# Nanobody design against E1B small T-antigen

A phenylalanine on a helix of the E1B protein, small T-antigen, sits at the heart of this site, surrounded by side chains from the starting nanobody's CDR2 and CDR3 loops. All structures and binding outcomes here are computed predictions, and none has been checked by experiment.

Target sequence: MEFWSELQSYQSLRRLLELASARTSSCWRFIFGSTLTNVIYRAKEDYSSRFAELLSFNPGIFASLNLGHHSFFQEIVIKNLDFSSPGRTVSGLAFICFILDQWSAQTHLSEGYTLDYMTMALWRTLLRRKRVLGCSPAQPPHGLDPVREEEEEEEEEENLRAGLDPQTEL

Starting nanobody: QWQLVESGGGLVQAGGSLRLSCTASGFIDSLYAVGWYRQTAGNEREWVAFIYIGDYIVYADSVKGRFTISRDNAKNTVYLQMNSLKPEDTAVYYCAAAKGLFDPPSWGQGTPVTVSS

Numbering is sequential along each chain, with no antibody scheme, and the phenylalanine is target F57. Each round alters the parent sequence, the best design up to that point.

## 1. A98L

Binder A98, in CDR3, rests against target F57. If the binder is changed by A98L, it is predicted to bind much less strongly. The variant has no reliable pose, and a likely reason is that leucine needs more room than the space beside the ring allows.

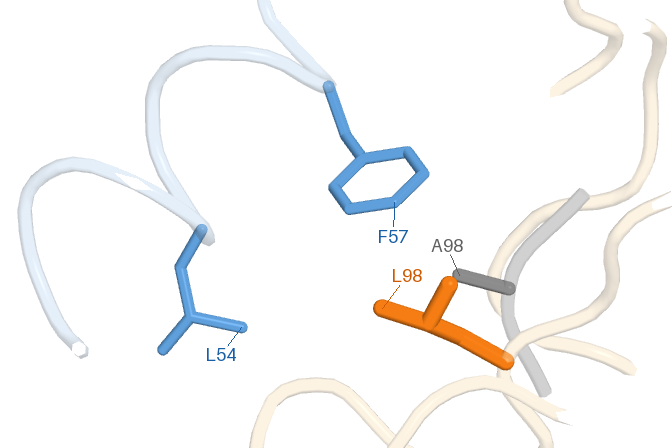
A98L, with the old side chain in gray, the new one in orange, and target L54 and F57 in blue. In every panel, a dashed line is a polar contact in that particular model; a bond that most other predictions lack is treated as absent in the text.

## 2. Y52N

Binder Y52, in CDR2, hydrogen-bonds to the backbone of target F57 and lies against N58, F72 and I76. Variant Y52N has far lower predicted affinity than the parent sequence. Its placement is uncertain. Asparagine can form hydrogen bonds, but it probably lacks the reach and broad surface of tyrosine.

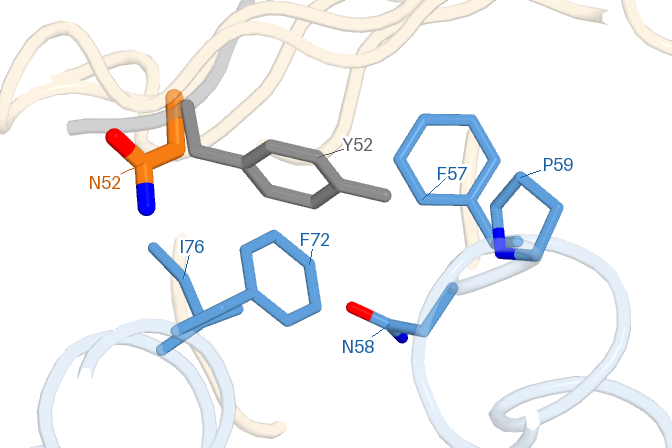
Y52N laid onto the earlier pose, with target F57, N58, P59, F72 and I76.

## 3. L101V

Binder L101, in CDR3, touches target V77, N80 and F95. Probably, L101V leaves the binder holding the target less tightly, going by the prediction. No dependable pose emerges. Valine is a carbon shorter and may fall short of this largely hydrophobic patch.

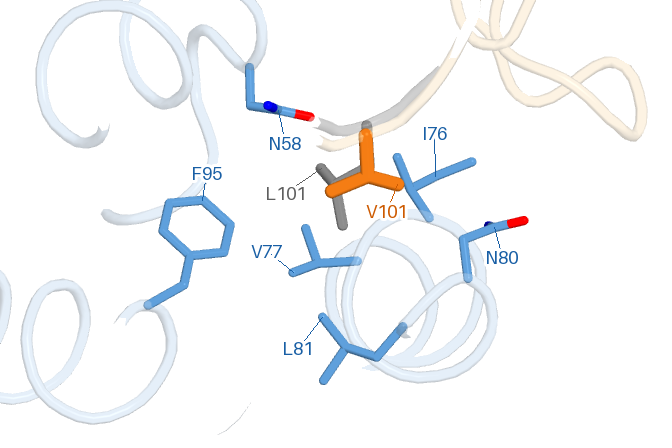
L101V with target V77, N80, L81 and F95.

## 4. P105L

Binder P105, late in CDR3, also contacts target F57. With P105L, the binder is expected to bind less strongly. The new contacts cannot be assigned with confidence, but the longer side chain may crowd F57.

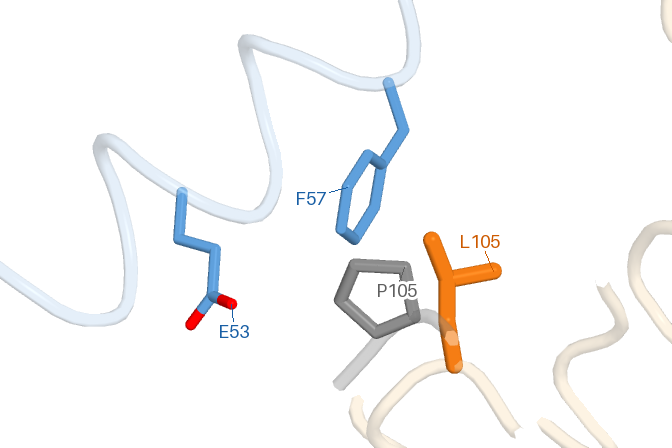
P105L with target E53 and F57.

## 5. P105G

P105G removes the same proline ring from beside target F57, leaving no side chain. Predicted affinity is higher, and the variant becomes the parent sequence. G105 only grazes F57, while the binder's framework gains contacts: W107 with target F57, Y37 with S56, and W47 with G60. Less bulk or a freer backbone plausibly lets the framework settle closer, which also fits the leucine result.

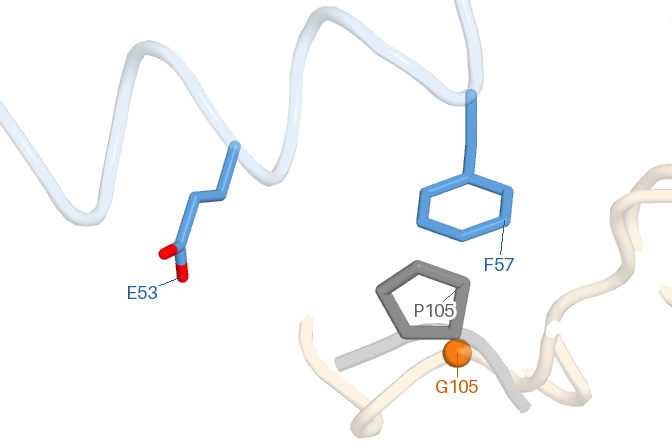
P105G with target E53 and F57.

## 6. F50L

Binder F50, in CDR2, lies against target F57 and P59. In the model, F50L leaves the binder attached much less tightly. There is no trustworthy pose to inspect. Aromatic rings pair well with proline and with other rings, so hydrophobicity alone may be insufficient here.

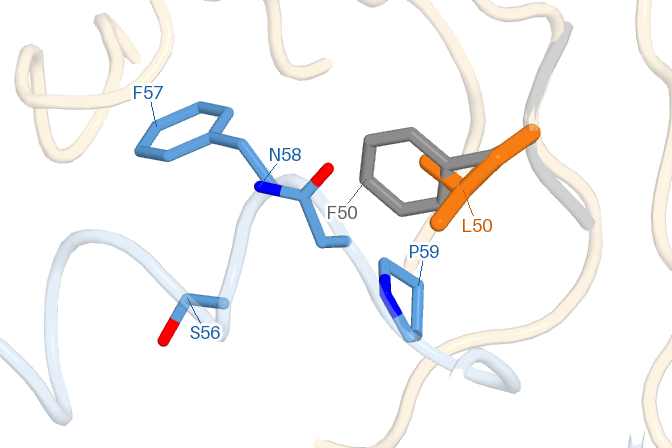
F50L laid onto the earlier pose, with target S56, F57, N58 and P59.

## 7. F102L

Binder F102, in CDR3, meets target L54, L81 and F95. Changed by F102L, the binder is predicted to bind more strongly, and the change is kept. L102 sits against target S91 and F95, and its neighbour L101 picks up L81. Binder W47 loses target G60, and binder Y52 loses N58. A smaller aliphatic side chain may let positions 101 and 102 share the hydrophobic surface more comfortably.

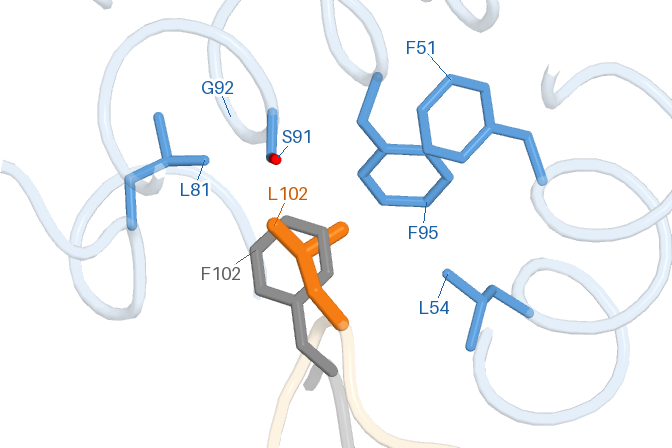
F102L with target L54, L81, S91 and F95.

## 8. I53K

Binder I53, in CDR2, only brushes target I76 and N80. Variant I53K has higher computed affinity and becomes the parent sequence. K53 makes only marginal contact with I76, so the contacts do not explain the gain.

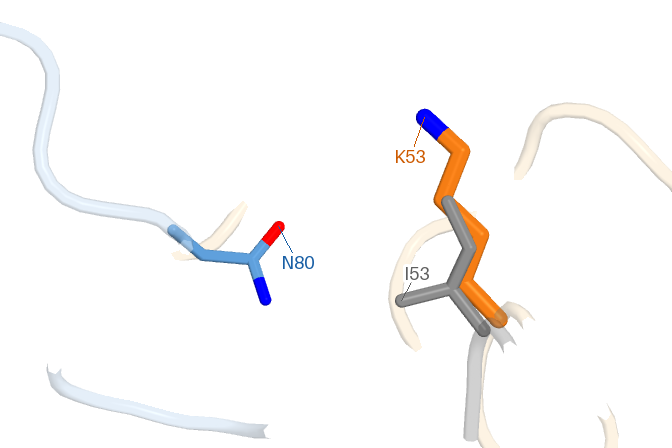
I53K with target N80.

## 9. A96G+A97V

At the start of the binder's CDR3, A96 rests on target F57 and A97 scarcely reaches it. A96G+A97V is expected to leave binding much looser. Both new residues only skim F57, and binder Y32 loses its packing against target N58. The missing methyl at 96 or the added bulk at 97 could be responsible, and this round cannot separate them.

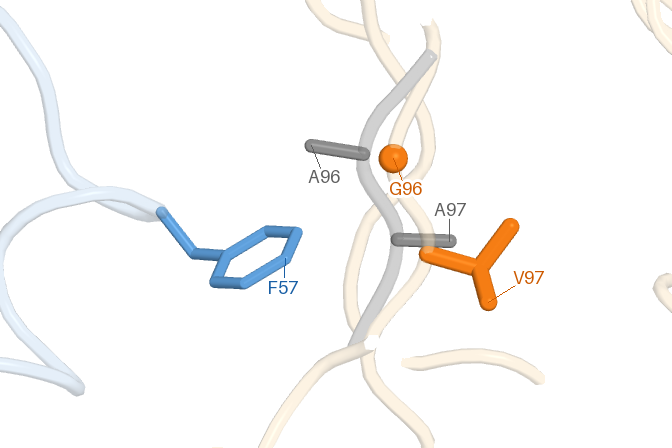
A96G+A97V with target F57.

## 10. L101H

Binder L101 now touches target V77, N80, L81 and F95. If changed by L101H, the binder is predicted to bind far less strongly. Histidine hydrogen-bonds to the N80 backbone and still contacts N80, L81 and F95, but loses V77. The new bond apparently does not repay placing a polar ring on a greasy patch. Together with the valine result, this suggests that both reach and hydrophobicity matter.

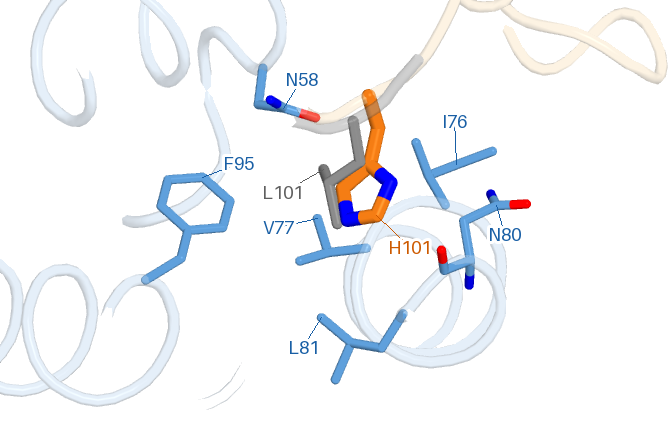
L101H with target V77, N80, L81 and F95.

## 11. Y52L

Binder Y52 still bonds to the backbone of target F57 and leans on F72 and I76. For Y52L, modelled affinity is far below that of the parent sequence. No bound arrangement is convincing. Leucine is hydrophobic but has neither the ring nor the hydroxyl, and either loss could matter.

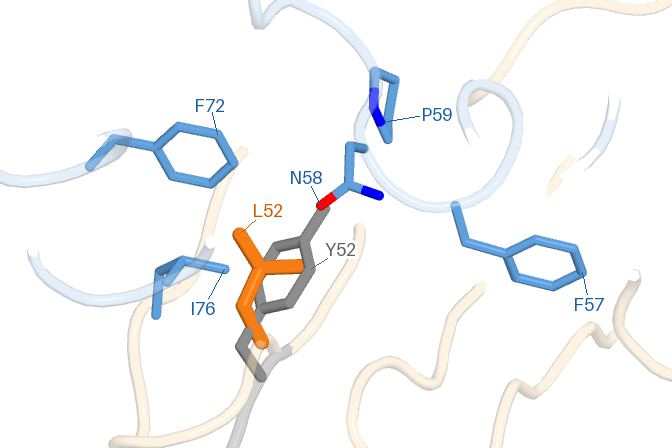
Y52L laid onto the earlier pose, with target F57, F72 and I76.

## 12. A97Y+G105L

Binder A97 and G105 both lie at the fringe of target F57. The prediction is that A97Y+G105L leaves the binder gripping much less tightly. The pose is unresolved. Crowding near F57 would agree with round 4, although neither change can be blamed alone.

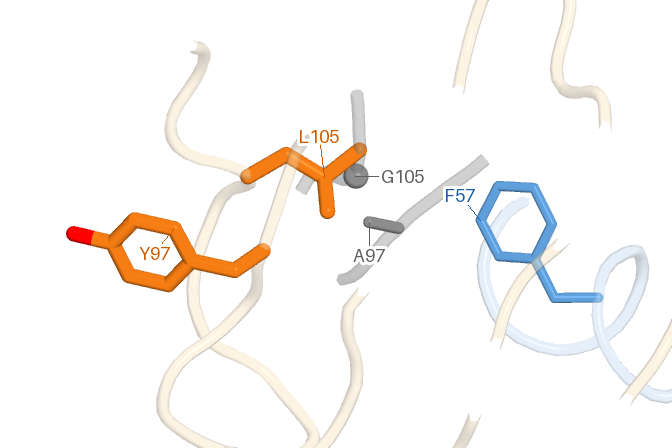
A97Y+G105L with target F57.

## 13. A98S+L102I

Binder A98 contacts target F57, while L102 in the current parent sequence touches target L54, S91 and F95. With A98S+L102I, the binder is expected to bind more strongly, and both changes are carried forward. S98 stays against F57. I102 keeps leucine's contacts and adds R88 and G92, and binder D103 forms a salt bridge with target R88.

Serine seems small enough to fit where leucine did not, and isoleucine's different branching may help seat the loop near R88. Neither change is tested alone, so the gain belongs to the pair.

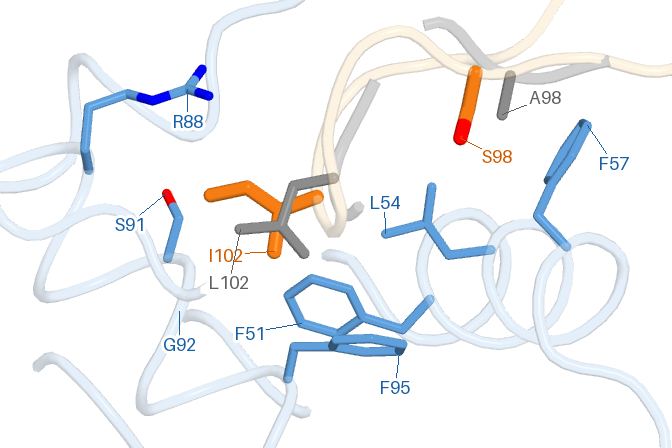
A98S+L102I with target L54, F57, R88, S91, G92 and F95.

## 14. Y52F

Y52F removes only the hydroxyl from binder Y52, the residue that bonds to the target F57 backbone and touches F72 and I76. Predicted affinity is much lower than for the parent sequence. The binder shifts position, and F52 finds no consistent contact. Since the ring is retained, the hydroxyl's hydrogen bond probably helps fix the pose. Asparagine and leucine likewise cannot put a donor at that distance.

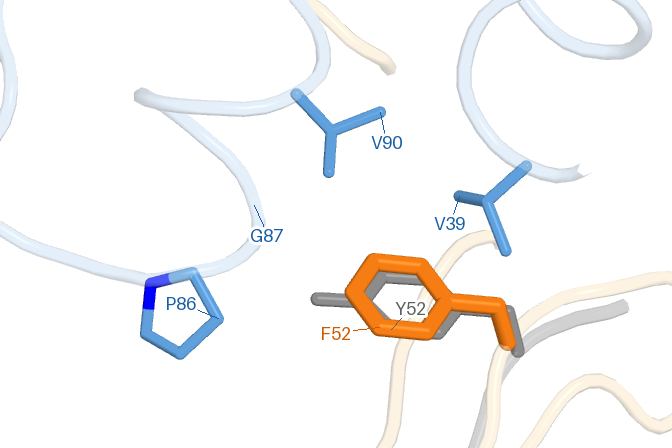
Y52F with the old binder laid onto the new pose, showing target V39, P86, G87 and V90.

## 15. A97L+D103R

Binder A97 has little contact with target F57, and D103 makes the salt bridge to target R88. A97L+D103R probably leaves the binder far more loosely bound, according to the model. The pose moves, R103 has no stable partner, and binder I102 loses R88, while L97 still only grazes F57. Repulsion between the arginines is a plausible cause, but extra bulk at 97 may contribute too.

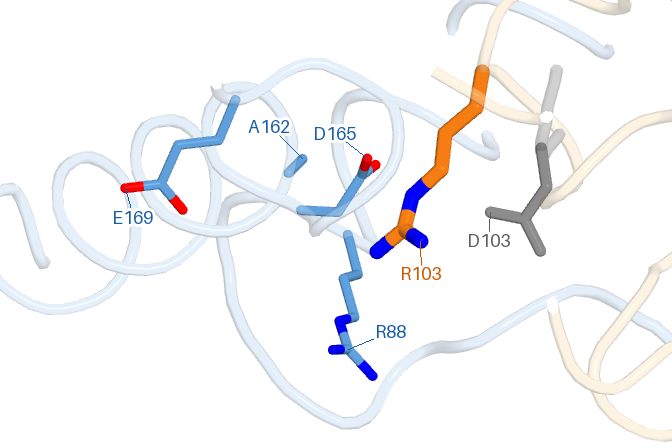
D103R with target R88, A162, D165 and E169.

## The resulting design

The best design comes from round 13 and carries I53K+A98S+F102I+P105G. Its modelled interface is confident, and it is predicted to bind far better than the starting nanobody.

Final sequence: QWQLVESGGGLVQAGGSLRLSCTASGFIDSLYAVGWYRQTAGNEREWVAFIYKGDYIVYADSVKGRFTISRDNAKNTVYLQMNSLKPEDTAVYYCAASKGLIDPGSWGQGTPVTVSS

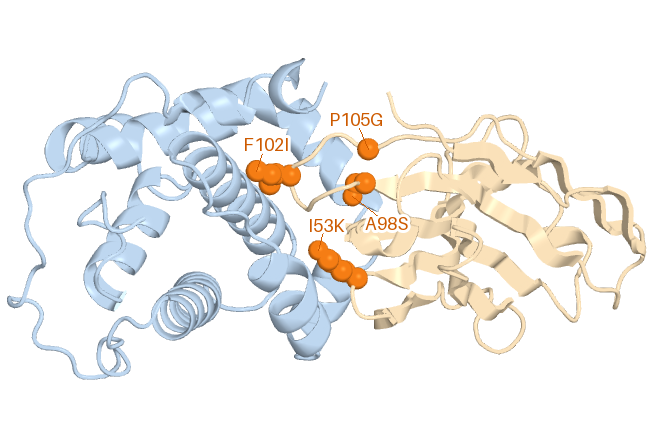
The whole final complex, with the target in pale blue, the binder in pale orange, and side chains that differ from the start as orange spheres.

## What this target wants from a binder

The predictions favor enclosing target F57 with aromatic side chains, binder F50 and W107, and small CDR3 residues: alanine at 96, alanine or serine at 98, and glycine at 105. Position 52 favors tyrosine, whose ring and hydroxyl together can cover target F72 and I76 and reach the F57 backbone. Binder Y32, Y37, W47 and Y56 also line the interface, though no round tests them. Lysine at 53 is favored for reasons the contacts do not reveal.

Around target F95, the predictions favor medium-sized aliphatic side chains: leucine at binder 101, and leucine or isoleucine at 102. Next to them, aspartate at 103 complements target R88.

The predictions disfavor leucine at binder 50, 98 or 105, every tested replacement of Y52, and a shorter or polar residue at 101. Glycine at 96, larger residues at 97 and a positive charge at 103 also look unfavorable, though each appears only alongside another change.